Researcher: The binder covers a run of strands and the neighbouring helices on a lasso peptide biosynthesis PqqD family chaperone from Pseudonocardiaceae. It is a nanobody, and both chains are numbered sequentially, not by an antibody scheme.

Target: MTLRLAEHVSLTSTADGAVLLDERTSRFWQLNPTGYTVLRTLLDGGDHDQVVGLLQTSSDVDPSQISADIADVVDQLCAAQLVVRR

Starting nanobody: EVQLVESGGGLVQPGGSLRLSCAASGFTSSSPYMAWFRQAPGKEREGVSGILTGDGSTYYADSVKGRFTISSDNAKNTVYLQMNSLRPEDTAVYYCARGEAEPISGYLYHVEWYWGKGTLVTVSS

Predicted complex (target, then binder):
Amino acid sequence: MTLRLAEHVSLTSTADGAVLLDERTSRFWQLNPTGYTVLRTLLDGGDHDQVVGLLQTSSDVDPSQISADIADVVDQLCAAQLVVRR
Amino acid sequence: EVQLVESGGGLVQPGGSLRLSCAASGFTSSSPYMAWFRQAPGKEREGVSGILTGDGSTYYADSVKGRFTISSDNAKNTVYLQMNSLRPEDTAVYYCARGEAEPISGYLYHVEWYWGKGTLVTVSS
Repeated sequence: MTLRLAEHVSLTSTADGAVLLDERTSRFWQLNPTGYTVLRTLLDGGDHDQVVGLLQTSSDVDPSQISADIADVVDQLCAAQLVVRR
Repeated sequence: EVQLVESGGGLVQPGGSLRLSCAASGFTSSSPYMAWFRQAPGKEREGVSGILTGDGSTYYADSVKGRFTISSDNAKNTVYLQMNSLRPEDTAVYYCARGEAEPISGYLYHVEWYWGKGTLVTVSS
């Protein structure tokens, strides 16, 4: 899976995670630190399994639940037109 | 009851200064973001400046960079916009806006804007 930010979207790191701004609609989205790690890793060319591995080393959560959560976050970002899948 | 009350608008000569205030009340959770928008006659509403209240990060539209400064007093739930070196093209109704983060998942939130009624700023000689 390869992700890119949508053309009019900016991503800004913050102390509490990250903010995405859609400059066309003036809508804001916020990610917590874990969500930012997911997005940053995928934008940098990582794959789903790499993200699961990263989150699993910092959490007791079952890998299948982590995998489902990642897919849900990506689906939500795509539905909001914040990212584009390849 | 959610309220955003802007004040400080008025008539000022070019090159002058004004300070806008926005007091926020009635919100049930911490806001991650406060912002100023403006709408000039015949134009679409545009973002002017914003501040993330959690870490103090700010942004400015290019047209106001170096002239406008946003700040906040979190104890009073109030944000300010200091406007210096005002120009006729800054004439607009200025709106305070408060962003409320609403969870979509355990990782992602969308921000809904709540708008004030606006305060008119007129820059004219």

How do they meet?

Modeller: Every structure and outcome here is computed, not measured. The binder's CDR3 pairs its backbone with the target strand around Phe28 and Gln30 and reaches the helices, while CDR1 and CDR2 touch the strand side. Each trial is compared with the parent, the best design so far.

Researcher: What do tyrosine in place of Leu108 and alanine in place of Tyr109 do in CDR3?

Modeller: The pair ranks worse. In the parent, Leu108 nestles among the target's Trp29, Leu31, Gln76 and Leu77, and Tyr109 lies against Gln30. The variant has no reliable placement, so neither mutation can be singled out.

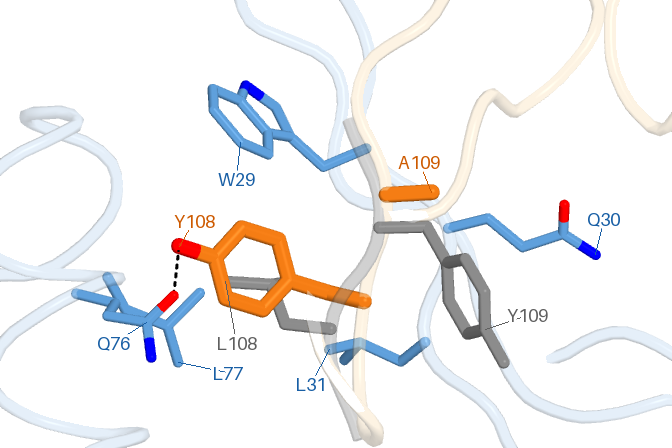
Tyr108 and Ala109 near target Trp29, Gln30 and Leu31, with old side chains gray, new ones orange and target residues blue. Throughout, dashed lines are the polar contacts of just the one model drawn; the discussion ignores those that don't recur across predictions.

Researcher: And tyrosine in place of Leu108 with glutamine in place of Tyr109?

Modeller: Worse again, with an uncertain pose. Tyrosine may be too bulky and polar for leucine's largely hydrophobic pocket, but both variants also remove the ring beside target Gln30.

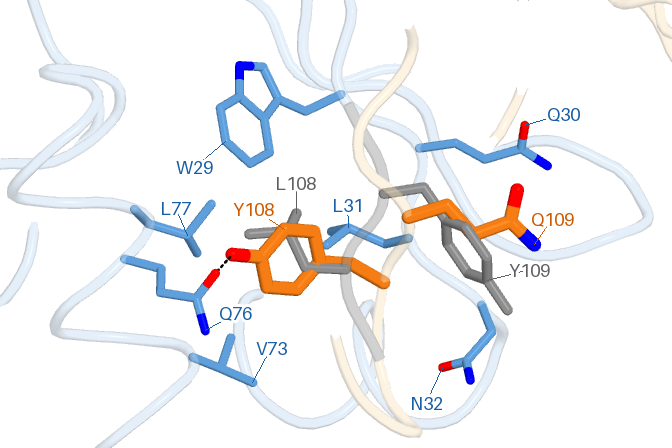
Tyr108 and Gln109 with target Trp29, Gln30 and Leu77.

Researcher: What about lysine in place of Asp55, in CDR2, with isoleucine in place of Leu108?

Modeller: That ranks worse too. Lysine reverses the charge of a residue that hydrogen-bonds to the backbone of target Ala15, and isoleucine branches earlier than leucine. Either could matter; no dependable pose shows which.

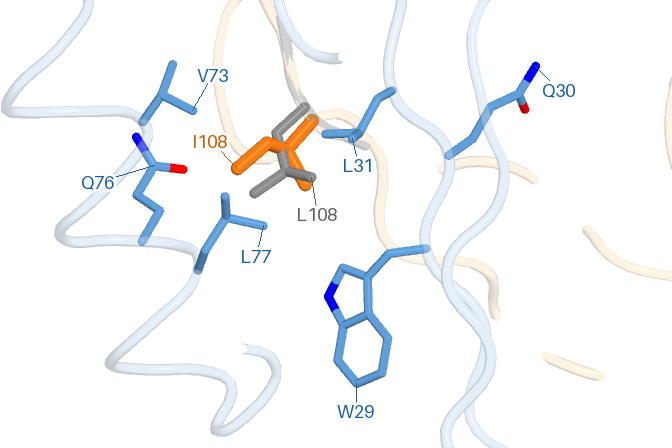
Isoleucine at 108 beside target Trp29, Leu31 and Leu77.

Researcher: Tyrosine in place of both Leu108 and Val111?

Modeller: It ranks below the parent, which stays. CDR3's Val111 pairs backbones with target Phe28 and rests against it. Two large rings might crowd this stretch, but the binder's position is again unresolved.

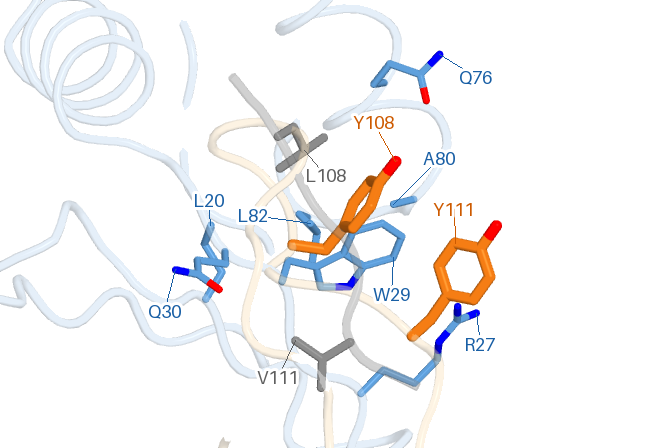
Tyr108 and Tyr111, laid onto the parent's pose, near target Trp29, Gln30 and Gln76.

Researcher: How does valine in place of Tyr33, in CDR1, fare?

Modeller: It ranks far better and becomes the parent. Both side chains touch target Phe28, and the binder's Leu52 gains contact with Thr12. The smaller residue may let the loops settle more comfortably against the strands.

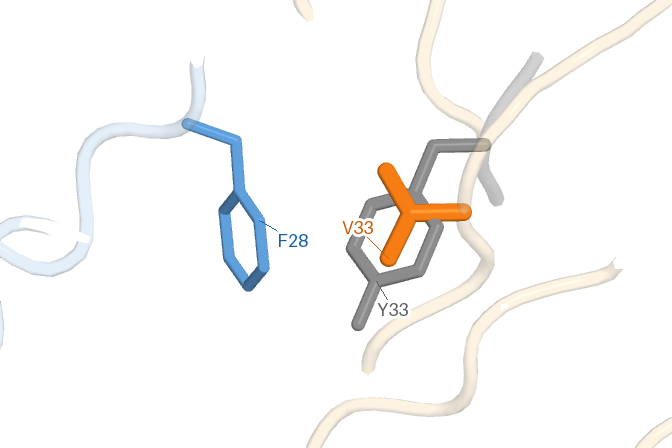
Valine at 33 beside target Phe28.

Researcher: What about tyrosine in place of Val111 alone?

Modeller: It is predicted to bind much more weakly. Tyrosine keeps valine's contacts with target Phe28 and Trp29 and adds packing and a hydrogen bond to Gln30, but the binder's Leu52 loses Thr12. The bulk may shift the binder: extra contacts need not mean a better fit.

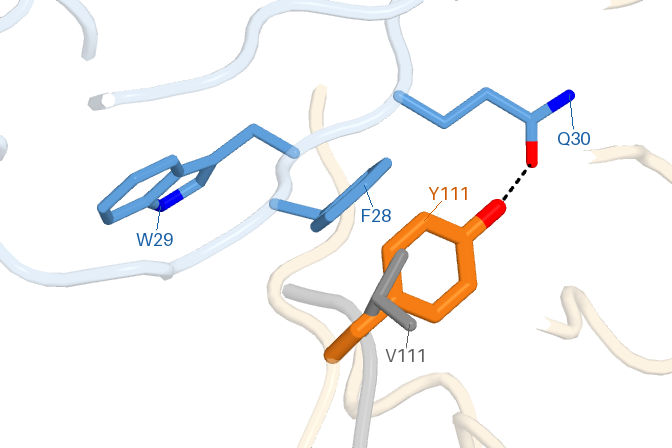
Tyrosine at 111 with target Phe28, Trp29 and Gln30.

Researcher: Serine in place of Tyr59, in CDR2, with isoleucine in place of Val111?

Modeller: Together they rank worse. Tyr59 hydrogen-bonds to target Thr12 and covers Leu21 and Phe28; serine loses the bond and only grazes that hydrophobic pair. Isoleucine keeps valine's contacts, so the missing ring is the likelier cause, though it is not isolated.

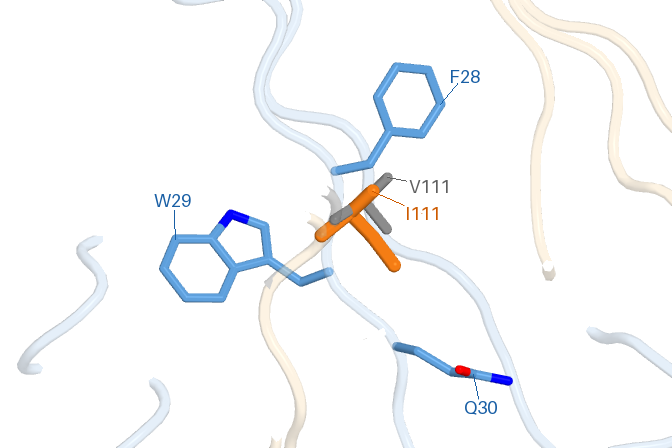
Isoleucine at 111 with target Phe28, Trp29 and Gln30.

Researcher: Arginine in place of Ser57, in CDR2, with leucine in place of Ala101, in CDR3?

Modeller: This ranks better, and both carry forward. The short originals scarcely reach the target, whereas Arg57 lies against and hydrogen-bonds to Thr12, and Leu101 meets Gln30. The binder's Tyr107 also gains packing with Asn32. Longer side chains seem to fill gaps, though the credit cannot be divided.

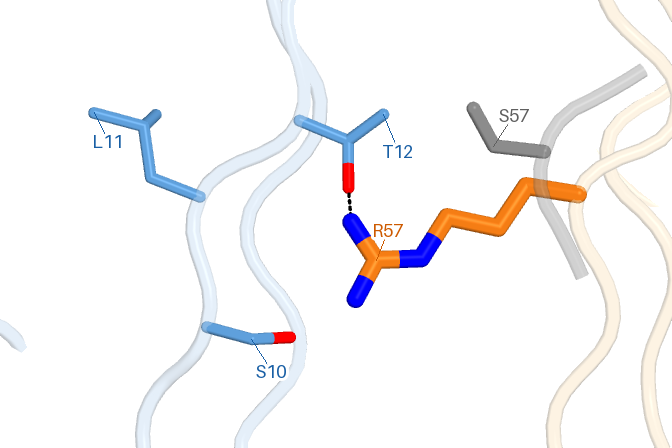
Arginine at 57 near target Ser10, Leu11 and Thr12.

Researcher: Glycine in place of Tyr107 and aspartate in place of Tyr109, both in CDR3?

Modeller: The result ranks far worse. Tyr107 spans target Asn32, Thr34, Gly35 and Val73 and hydrogen-bonds to Asp69. Glycine has no side chain for that job, and aspartate removes the ring over Gln30. No trustworthy pose remains.

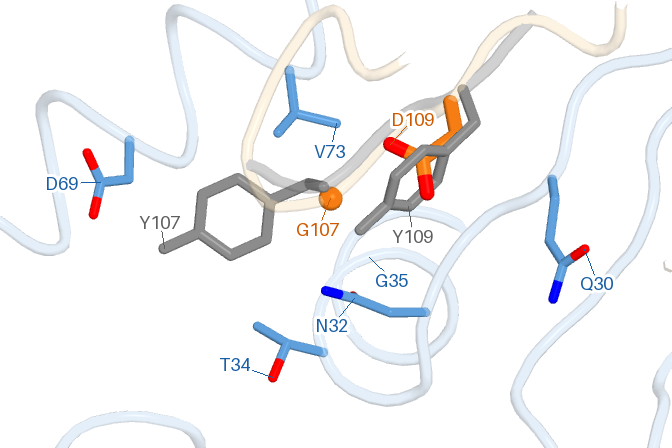
Gly107 and Asp109 with target Gln30, Asn32, Asp69 and Val73.

Researcher: And leucine in place of Ile104, also in CDR3, with aspartate in place of Tyr109?

Modeller: Predicted binding is much weaker. Leucine only brushes target Gln76, where isoleucine rested. Aspartate keeps the backbone bond to Gln30 but not the packing. The binder's Tyr107 and Leu108 also lose packing with Asn32 and Gln76 respectively, suggesting the pair loosens the whole loop.

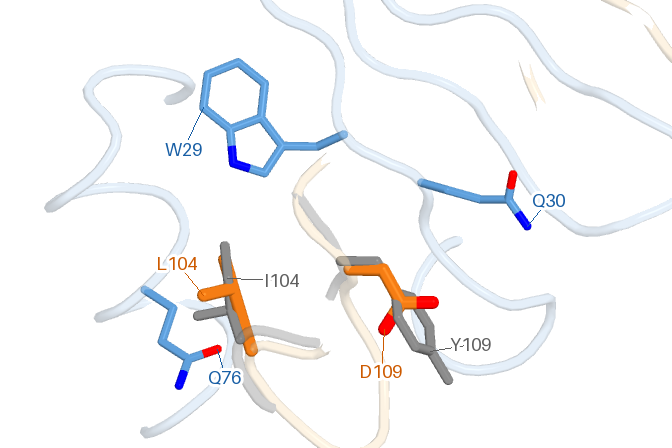
Leu104 and Asp109 near target Trp29, Gln30 and Gln76.

Researcher: Tryptophan in place of Tyr109 with arginine in place of its neighbour His110?

Modeller: The pair ranks better, making a new parent. Tryptophan's broader ring keeps target Gln30 and reaches Asn32. Arginine lies against Trp29 as histidine did, though close to the like charge of Arg27. The wider coverage may explain the gain, but neither mutation appears alone.

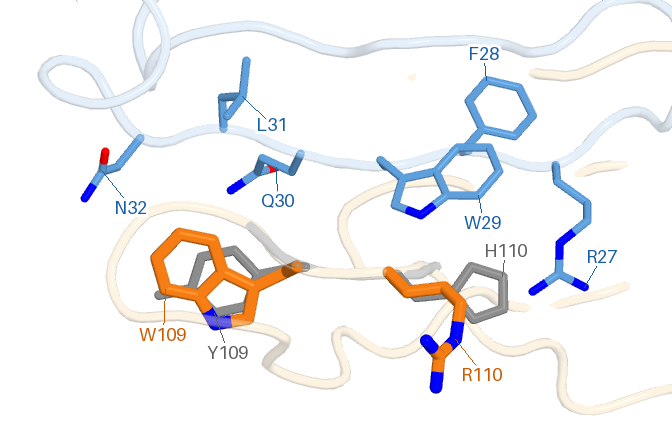
Trp109 and Arg110 along the target from Arg27 to Asn32.

Researcher: Valine in place of Leu52, in CDR2?

Modeller: It ranks worse. Both residues touch target Val19, so the contacts leave this unexplained; the shorter side chain may simply fill the space less well.

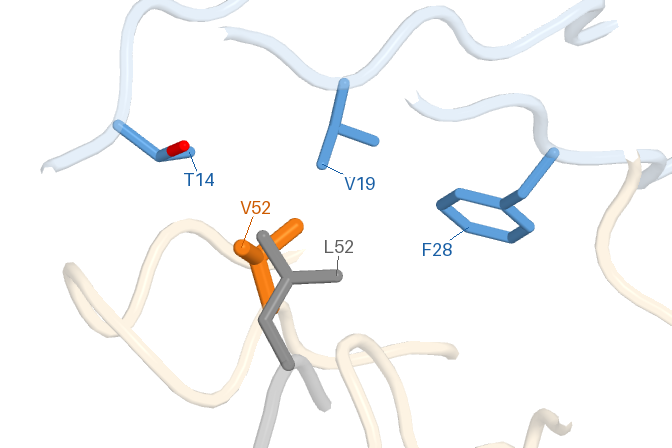
Valine at 52 near target Thr14, Val19 and Phe28.

Researcher: Lysine in place of Arg110?

Modeller: The ranking is about the same, and arginine stays. Lysine also rests on target Trp29, without the close approach to Arg27, so that repulsion appears to cost little.

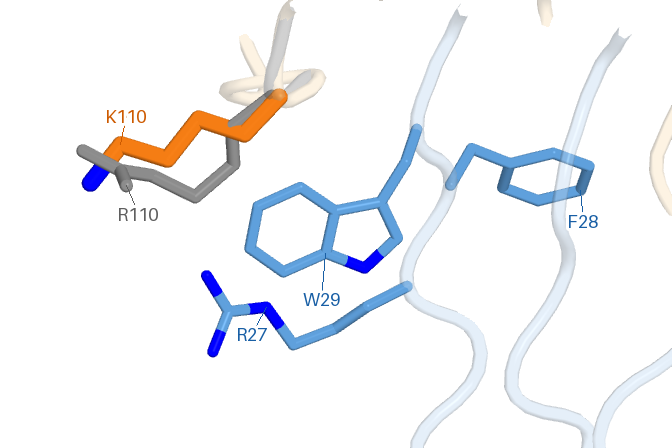
Lysine at 110 with target Arg27, Phe28 and Trp29.

Researcher: Valine in place of Leu52 with isoleucine in place of Tyr59?

Modeller: This ranks far worse. Val52 no longer holds target Val19, and Ile59 keeps Leu21 but loses Phe28. The drop exceeds that for Val52 alone, suggesting that tyrosine's reach matters.

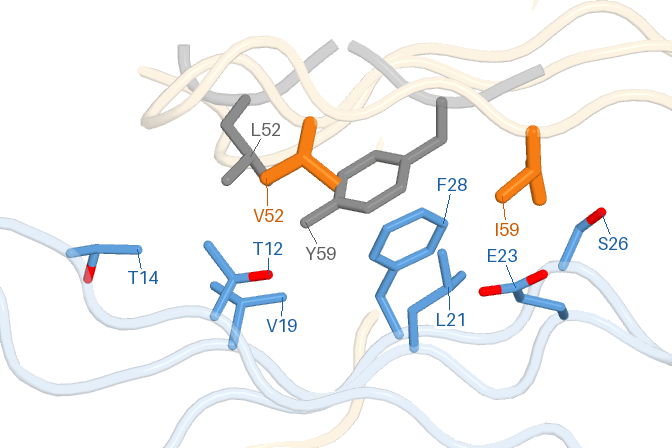
Val52 and Ile59 with target Val19, Leu21 and Phe28.

Researcher: Phenylalanine in place of Leu108 with tyrosine in place of Val111?

Modeller: They are predicted to bind far more weakly. Phenylalanine keeps leucine's contacts and adds target Ala80 and Leu82, while tyrosine again reaches Trp29 and Gln30. Tyr111 was already costly alone, so phenylalanine's own effect remains unknown.

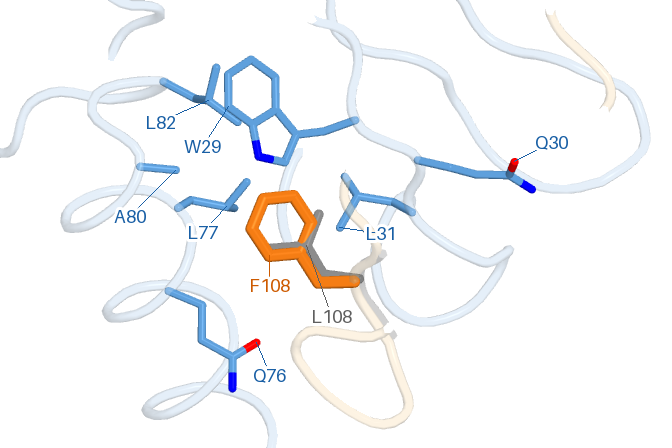
Phenylalanine at 108 among target Trp29, Leu31, Leu77, Ala80 and Leu82.

Researcher: Alanine in place of Val111?

Modeller: It ranks far worse, although the backbone bond and contact with target Phe28 both persist. Since tyrosine also suffers here, the site probably needs a compact side chain that still fills it. Valine's branching also suits strand geometry.

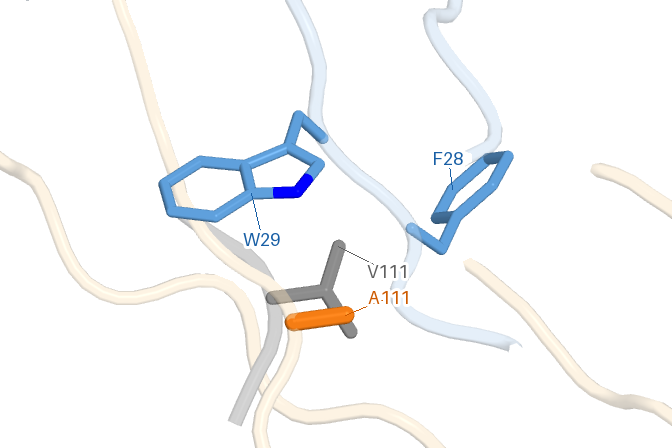
Alanine at 111 beside target Phe28 and Trp29.

Researcher: Isoleucine in place of Tyr107?

Modeller: Weaker binding is predicted. Isoleucine keeps target Asn32 and Val73 but loses Thr34, Gly35 and Asp69, including the hydrogen bond to Asp69. Hydrophobicity alone apparently cannot replace a long ring tipped with a hydroxyl.

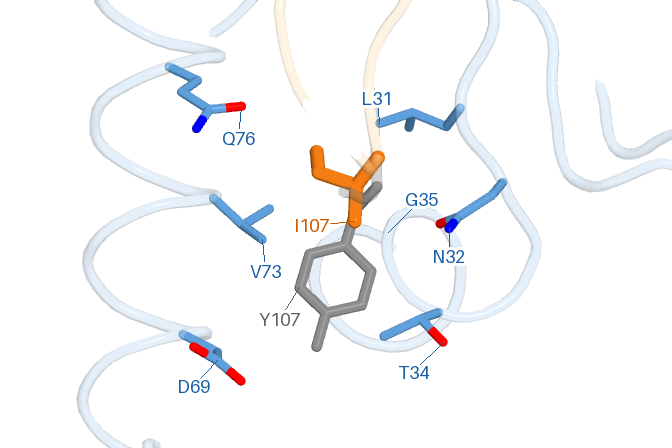
Isoleucine at 107 with target Asn32, Thr34, Asp69 and Val73.

Researcher: Which design comes out best overall?

Modeller: The one carrying Val33, Arg57, Leu101, Trp109 and Arg110. It ranks far better than the start, with a confidently predicted interface.

Final nanobody: EVQLVESGGGLVQPGGSLRLSCAASGFTSSSPVMAWFRQAPGKEREGVSGILTGDGRTYYADSVKGRFTISSDNAKNTVYLQMNSLRPEDTAVYYCARGELEPISGYLWRVEWYWGKGTLVTVSS

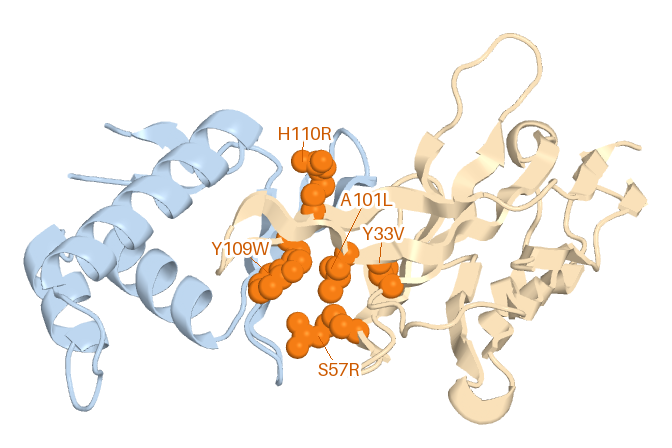
The final complex, with the target pale blue, the binder pale orange and side chains that differ from the start as orange spheres.

Researcher: So what does this target want from a binder?

Modeller: The predictions favor a CDR3 whose residues 107, 109 and 111 pair backbones with target Asn32, Gln30 and Phe28. They favor tyrosine at 107 reaching Asp69, a broad aromatic at 109 and valine at 111. Leucine at 108 suits the pocket by Trp29 and Leu77, though it was only ever replaced alongside other mutations. Position 110 accepts arginine or lysine against Trp29.

Around the target's Phe28, Val19 and Leu21, they favor valine at binder position 33, leucine at 52 and tyrosine at 59. Longer side chains at 57 and 101, reaching Thr12 and Gln30, are favored as a pair. They argue against tyrosine or alanine at 111, shortening 52, and combinations that strip the rings from 59, 107 or 109.